# Side-chain changes in a minibinder against a dodecin domain

An arginine stood out among the small and aliphatic residues of one target strand, offering both a positive charge and a long side chain to lie against. The target was a dodecin domain-containing protein from an Actinomycetes bacterium, and the binder was a 91-residue miniprotein. Every structure and binding outcome here was computed, and none was measured.

Target sequence: MQYGYDVTGSSADEIAVAAADGARAFAGDTWQVDDVRIVVSAQARTTEGRVLSYLGECTARLSPAPNVDDPTDA

Starting binder: PRRYKLVIDGEEPGKIGEGLRIILYDADDKDEKNPLFIFELKKLKVKNVEVSIDGNNLVIDYTYVGPLDIEVETIIELDDELARIIRRFLQ

Co-folded model of the target and the binder:
Amino acid sequence: MQYGYDVTGSSADEIAVAAADGARAFAGDTWQVDDVRIVVSAQARTTEGRVLSYLGECTARLSPAPNVDDPTDA
Amino acid sequence: PRRYKLVIDGEEPGKIGEGLRIILYDADDKDEKNPLFIFELKKLKVKNVEVSIDGNNLVIDYTYVGPLDIEVETIIELDDELARIIRRFLQ
């Protein structure tokens, strides 16, 4: 199963964290996250060489989580 | 041509646990106080780092290493001046 989502951040570190958090939040206890791929875009100029804003287009690959076949005793 | 220095830190084999830094300096900037371009990952482990340029796009491919490996392709659109300078190092 694939799950697509977007993330934003003010640093490259934030994008990676947001990507992982987004995949885990969707997966919950039902799915396990097998991998995440991100295409990140930004712009830089000679007058400001530091990138201030990033957009990440993420795709998470999910499979059924182990040990979720019977999550309750009811 | 003017003298520049491009630093890529964290791409070396065996540097797992360090971040990634790609910094362009004017070679006359002795104190390295005024980078012309900076991209950095400060607290992330990375592997399989590849840096290239495609037209005006600086392309930085890496895998963020953690409990879940994340494949990242970062595309930074450079203005014409930055692209001209950095391309000289990556061609």

That arginine was target Arg37. The binder's sixth strand paired with the target backbone from Val36 to Ala44, while its third strand and the following loop reached target Ala12, Asp13 and Tyr54. Below, residues belong to the binder unless assigned to the target, and the parent is the best design at that point.

## Tyr64 to Met and Ile70 to Phe

Upon mutation of Tyr64 to Met and Ile70 to Phe, the complex was predicted to form less readily, and the parent stayed. Met64 only grazed target Ala16, where tyrosine had packed. Phe70 kept target Ala20 and Val36 but lost Ile38, so a flat ring may have fitted this surface less well than a branched chain.

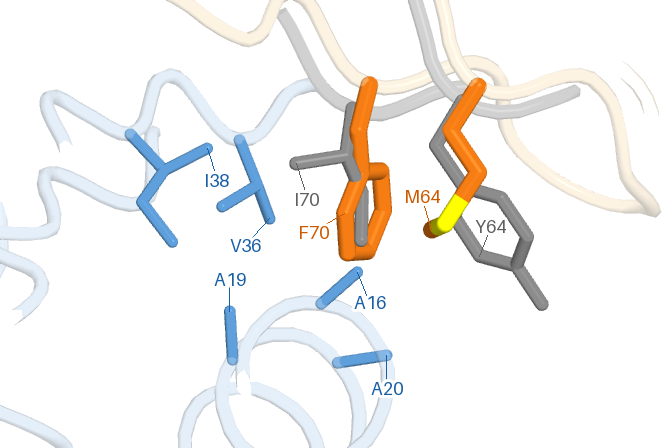
Ile70 to Phe and Tyr64 to Met, with old side chains gray, new ones orange, and target Ala16, Ala20, Val36 and Ile38 blue. These views use one predicted model apiece and draw its polar contacts as dashes; the description keeps to bonds found in a majority of the models.

## Asp69 to Ile and Ile75 to Tyr

Asp69 to Ile with Ile75 to Tyr seemed to leave predicted affinity higher, and this variant became the parent. Ile69 made a backbone hydrogen bond to target Val36, which aspartate had only brushed. Tyr75 kept its backbone bonds and added packing against target Val39. Either longer pairing or better cover of the valine could have helped.

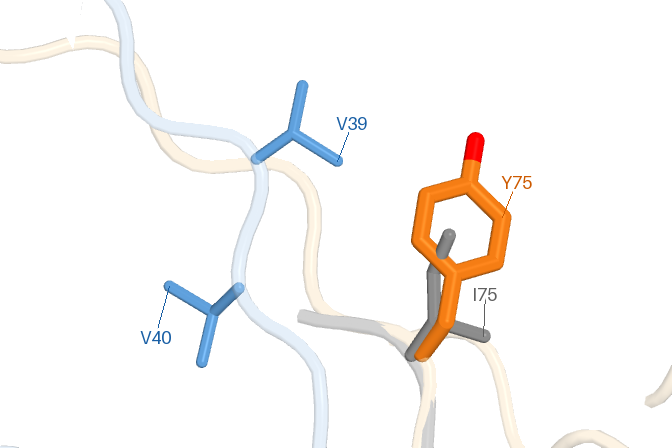
Ile75 to Tyr beside target Val39 and Val40.

## Leu78 to His and Glu81 to Gln

Modelling placed Leu78 to His with Glu81 to Gln far below the parent, and both were dropped. Leu78 had lightly touched target Ala44, and Glu81 had rested on target Thr46. The variant could not be placed reliably, so no new contacts explained the loss.

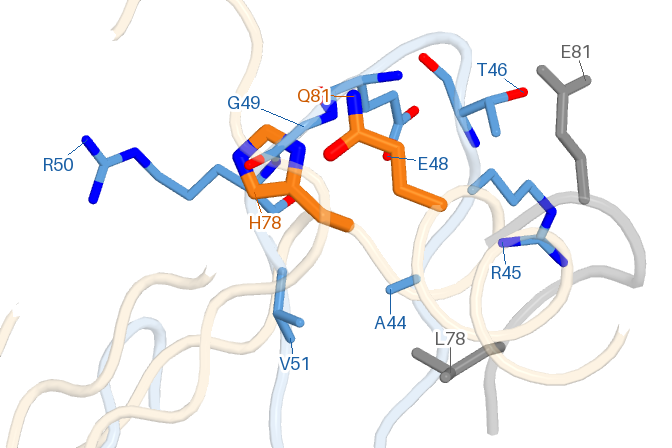
Glu81 to Gln and Leu78 to His, laid onto the parent's pose near target Ala44, Arg45 and Thr46.

## Glu73 to Asp and Leu78 to Phe

With Glu73 to Asp and Leu78 to Phe, the computed interface was likely worse, and neither was kept. Asp73 gained a salt bridge to target Arg37, and Phe78 settled against target Ala44. However, hydrogen bonds from Ile38 to target Gly49 and from Lys42 to target Asp13 disappeared, perhaps outweighing those gains.

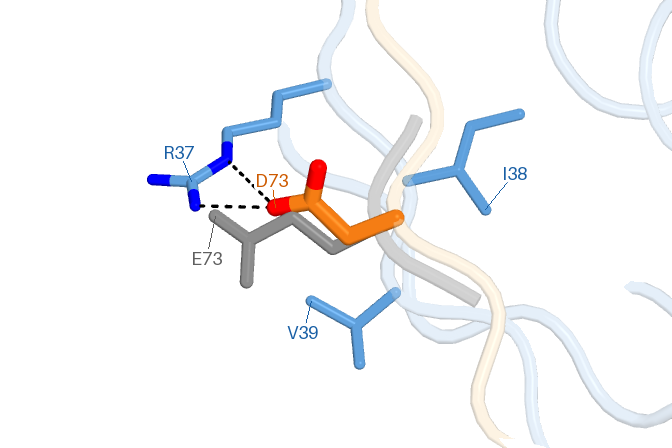
Glu73 to Asp beside target Arg37, Ile38 and Val39.

## Ile38 to Val and Phe39 to Tyr

Ile38 to Val with Phe39 to Tyr was predicted to be a wash, so the parent stood. On the third strand, the shorter Val38 lost packing against target Arg50 but kept its backbone bond to target Gly49. Tyr39 covered target Ala12 and Tyr54 as phenylalanine had, suggesting that either ring served.

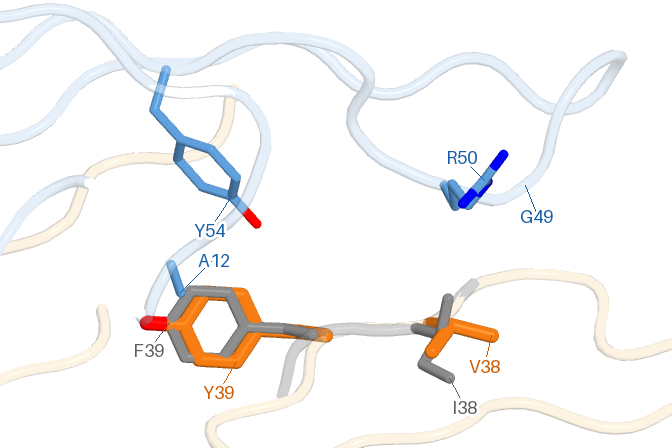
Ile38 to Val and Phe39 to Tyr with target Ala12, Gly49, Arg50 and Tyr54.

## Val72 to Trp and Leu82 to Tyr

Upon mutation of Val72 to Trp and Leu82 to Tyr, the modelled complex formed far less readily, and the variant was discarded. Val72 had skimmed target Ile38 and Val40, while Leu82, in the helix, had lain against target Ala44, Arg45 and Thr46. No dependable pose emerged, possibly because one or both rings lacked room.

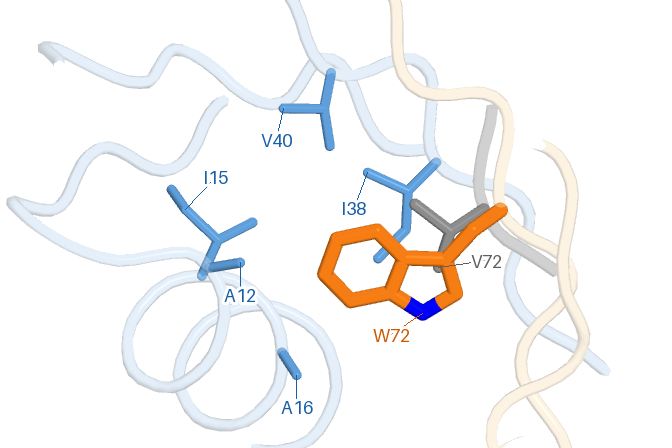
Val72 to Trp among target Ala12, Ile15, Ala16, Ile38 and Val40.

## Tyr75 to Leu and Leu82 to Phe

Tyr75 to Leu with Leu82 to Phe appeared to lower predicted affinity, and the parent remained. Phe82 reached the same target residues as leucine. Leu75 preserved the strand pairing but gave up target Val39, and Ile76 lost target Val51, so thinner packing was a plausible cause.

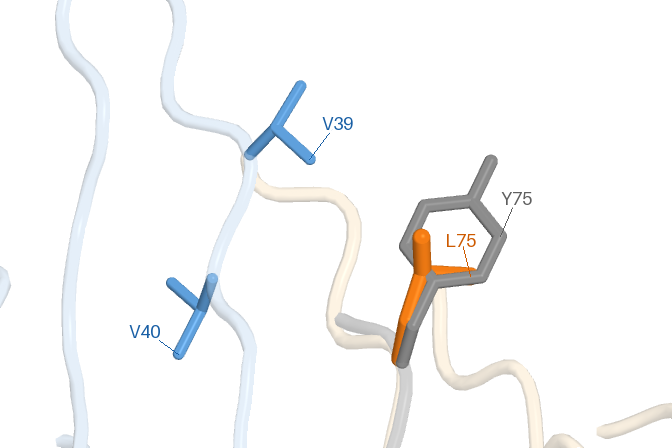
Tyr75 to Leu beside target Val39 and Val40.

## Tyr75 to Leu and Ile76 to Lys

The prediction put Tyr75 to Leu with Ile76 to Lys far below the parent, and neither went forward. The binder shifted, and Leu75 met target Asp13 instead of pairing with the strand. Ile76 had packed against target Ala42 and Val51, whereas Lys76 found no stable partner. Since Leu75 had kept the pairing in the previous variant, a charge on this nonpolar patch was the likelier cause.

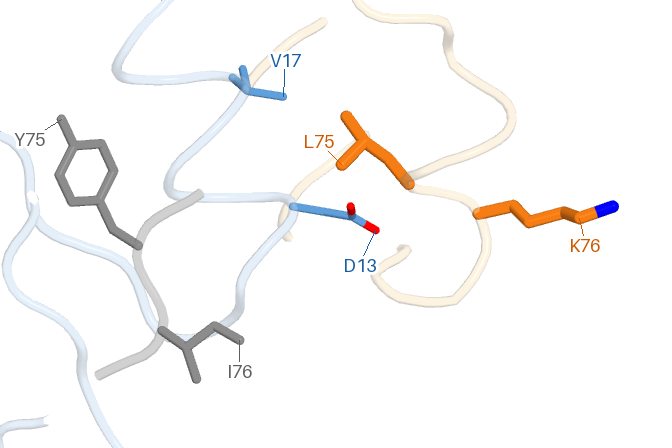
Tyr75 to Leu and Ile76 to Lys near target Asp13 and Val17, with the parent laid onto the new pose.

## Glu73 to Asp and Glu77 to Ser

For Glu73 to Asp with Glu77 to Ser, the computed interface was about equal to that of the parent, which was retained. Both positions kept their backbone bonds, and Ser77 added contact with target Gln43. This hinted that Phe78 had been the costlier mutation when Asp73 appeared earlier.

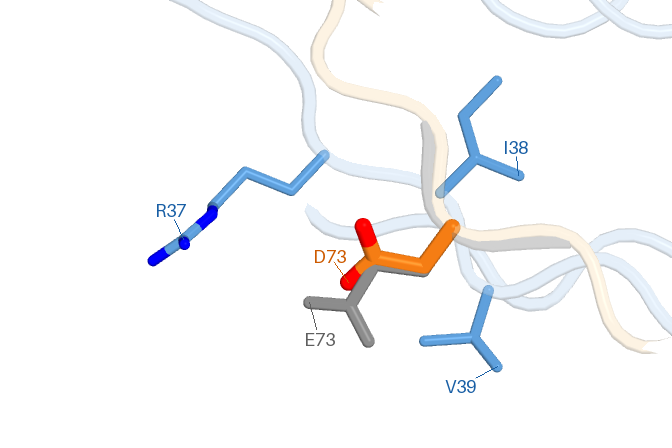
Glu73 to Asp with target Arg37, Ile38 and Val39.

## Leu44 to Thr and Tyr75 to Ile

Leu44 to Thr with Tyr75 to Ile was a predicted setback and was not adopted. Thr44 lost only a faint contact with target Ala16. Ile75 held the backbone bonds but lost target Val39, again suggesting that tyrosine's reach across the paired strands mattered.

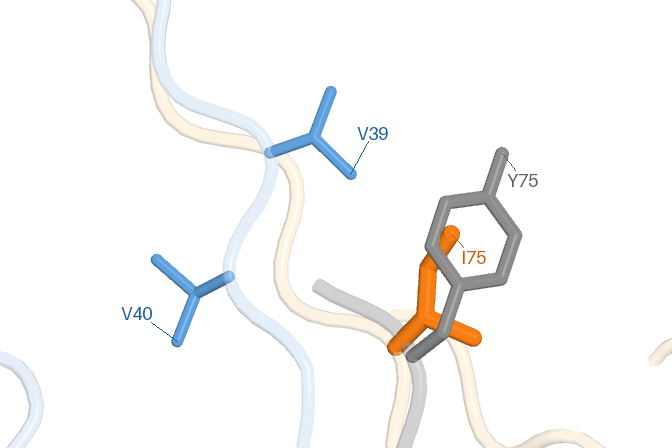
Tyr75 to Ile beside target Val39 and Val40.

## Pro1 to Ser and Glu71 to Tyr

Upon mutation of Pro1 to Ser and Glu71 to Tyr, the complex was predicted to form more readily, and both were carried forward. Position 1 had no lasting target contact in either form. Tyr71 kept the backbone bonds to target Val36 and Ile38 and added packing against target Asp35 and Arg37. Aromatic rings lie well along arginine, making this the more plausible source of the gain.

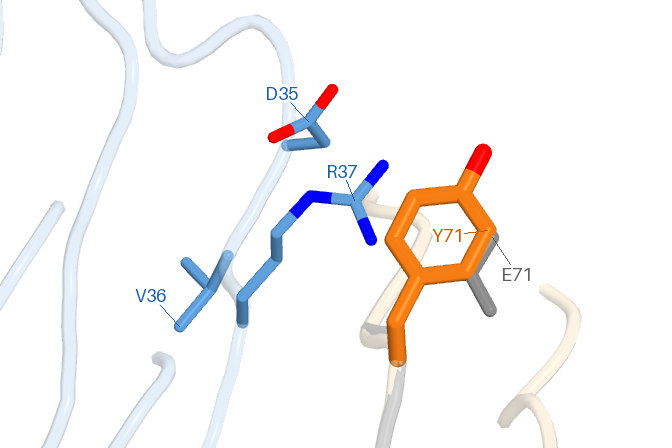
Glu71 to Tyr beside target Asp35, Val36 and Arg37.

## Leu68 to Gly and Tyr71 to Asn

Leu68 to Gly with Tyr71 to Asn seemed to leave expected affinity far lower, and the parent stayed. Glycine surrendered the loop's contacts with target Ala20, Val33, Asp35 and Val36. Asn71 retained the backbone bonds without the ring's packing, so pairing alone was apparently a poor substitute.

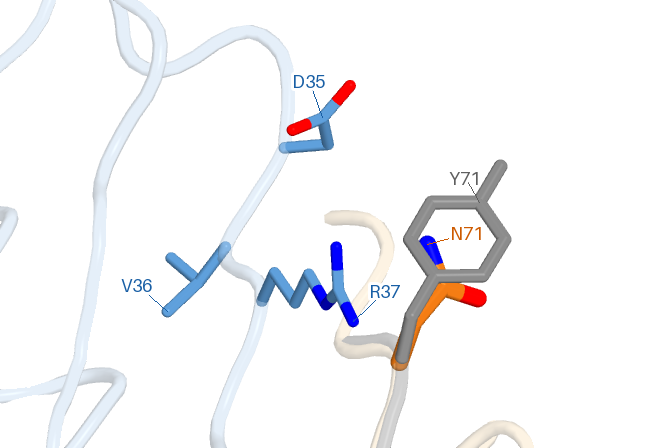
Tyr71 to Asn beside target Asp35, Val36 and Arg37.

## Tyr62 to Met and Leu68 to Trp

Modelling ranked Tyr62 to Met with Leu68 to Trp below the parent, and both were set aside. Met62 lost a marginal contact with target Ala12, while Trp68 traded target Asp35 for Arg24. Packing grew elsewhere, so the contacts did not readily explain the decline.

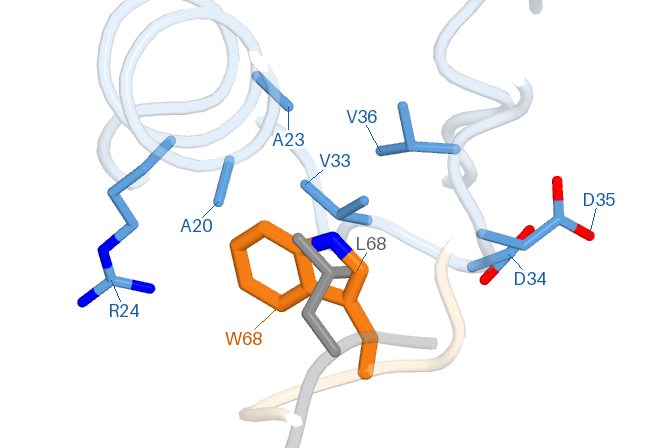
Leu68 to Trp among target Ala20, Arg24, Val33, Asp35 and Val36.

## Tyr62 to Glu and Tyr64 to Phe

With Tyr62 to Glu and Tyr64 to Phe, the computed interface was likely far worse, and neither was kept. Glu62 still grazed target Ala12, and Phe64 gained target Ala16. Farther off, Leu68 lost target Val36, and both the Asp79 backbone bond and Leu82 packing at target Ala44 vanished. A new charge in the fifth strand may have unsettled the binder.

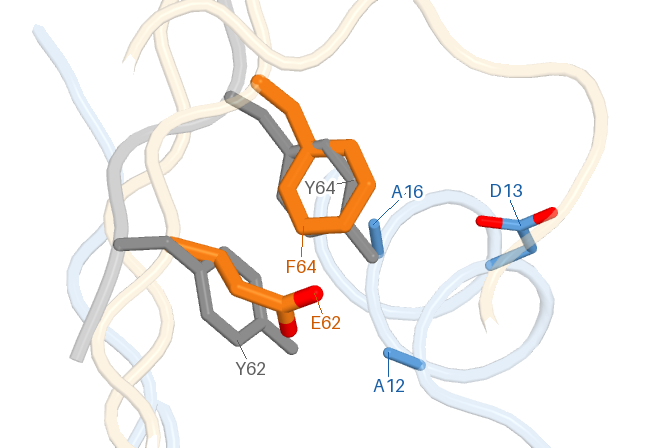
Tyr64 to Phe and Tyr62 to Glu near target Ala12, Asp13 and Ala16.

## Lys43 to Asp and Glu73 to Ile

Lys43 to Asp with Glu73 to Ile was likely a wash in the models, leaving the parent in place. Asp43 kept the backbone hydrogen bond to target Asp13 despite bringing like charges together. Ile73 paired with target Ile38 and Val40 as glutamate had, consistent with a mainly backbone role.

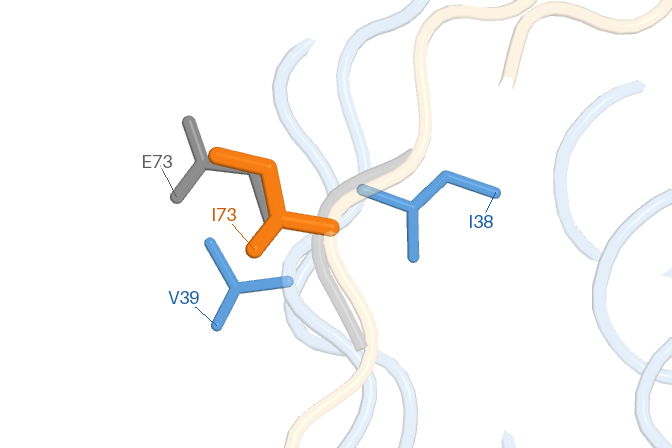
Glu73 to Ile beside target Ile38 and Val39.

## Phe37 to Leu and Phe39 to Arg

Upon mutation of Phe37 to Leu and Phe39 to Arg, the modelled complex formed far less readily, and the variant was dropped. Phe37 had covered target Ala44, and Phe39 target Ala12 and Tyr54. Their replacements made only glancing contacts, and Asp79 lost its backbone bond to target Ala44. This patch probably preferred broad rings.

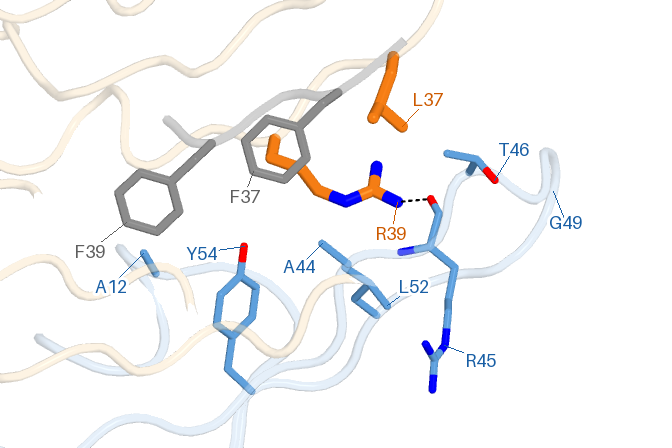
Phe39 to Arg and Phe37 to Leu near target Ala12, Ala44, Arg45 and Tyr54.

## Lys42 to Gly and Tyr64 to Leu

Lys42 to Gly with Tyr64 to Leu appeared to raise predicted affinity, and both were kept. Gly42 preserved the backbone hydrogen bond to target Asp13, against which Leu41 now packed. Leu64 brushed target Ala16, where the parent's tyrosine had made no steady contact. Glycine may have let the loop settle closer, but neither mutation was tested alone.

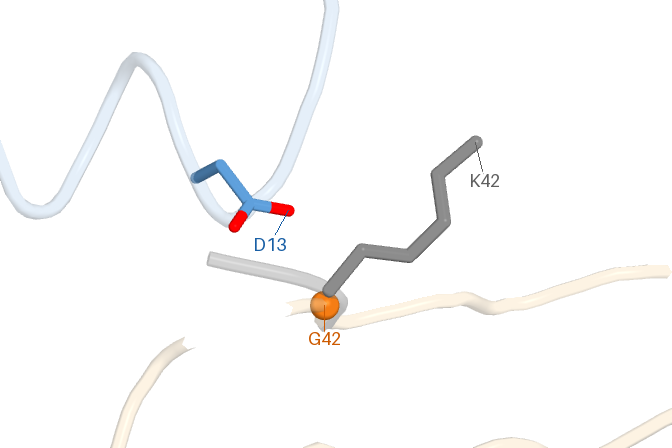
Lys42 to Gly beside target Asp13.

## The resulting design and what the target favored

The best design combined Pro1 to Ser, Lys42 to Gly, Tyr64 to Leu, Asp69 to Ile, Glu71 to Tyr and Ile75 to Tyr. It was predicted to be far better than the start, with a confidently modelled interface.

Final binder: SRRYKLVIDGEEPGKIGEGLRIILYDADDKDEKNPLFIFELGKLKVKNVEVSIDGNNLVIDYTLVGPLIIYVETYIELDDELARIIRRFLQ

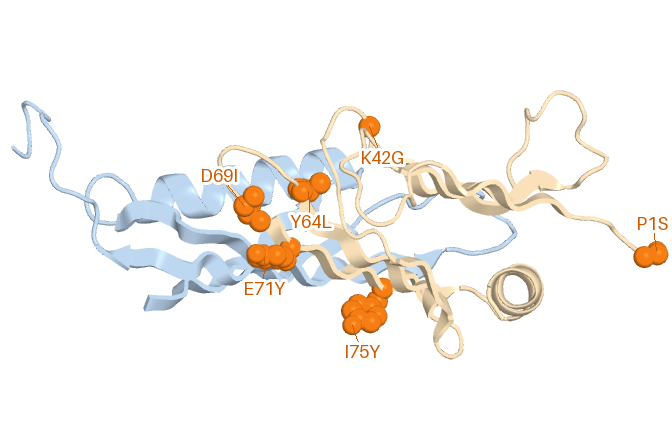
The whole final complex, with the target pale blue, the binder pale orange and side chains that differ from the start as orange spheres.

The predictions favored backbone pairing from binder positions 69 to 79 along target Val36 to Ala44, with tyrosines at 71 and 75 covering target Arg37 and Val39. Around that strand they favored leucine at 68, isoleucine at 70 and 76, aromatic rings at 37 and 39, and Asp79 and Leu82 against target Ala44 to Thr46. Positions 42, 73 and 77 worked mainly through their backbones and accepted other side chains.

Because mutations came in pairs, the warnings for single positions remained inferences. The predictions argued against charge at 39, 62 or 76, against stripping the packing from 68 and 71, and against introducing rings at 68, 70, 72, 78 or 82. Added bulk fared best where it reached across the paired strands onto a target side chain and left the backbone bonds intact.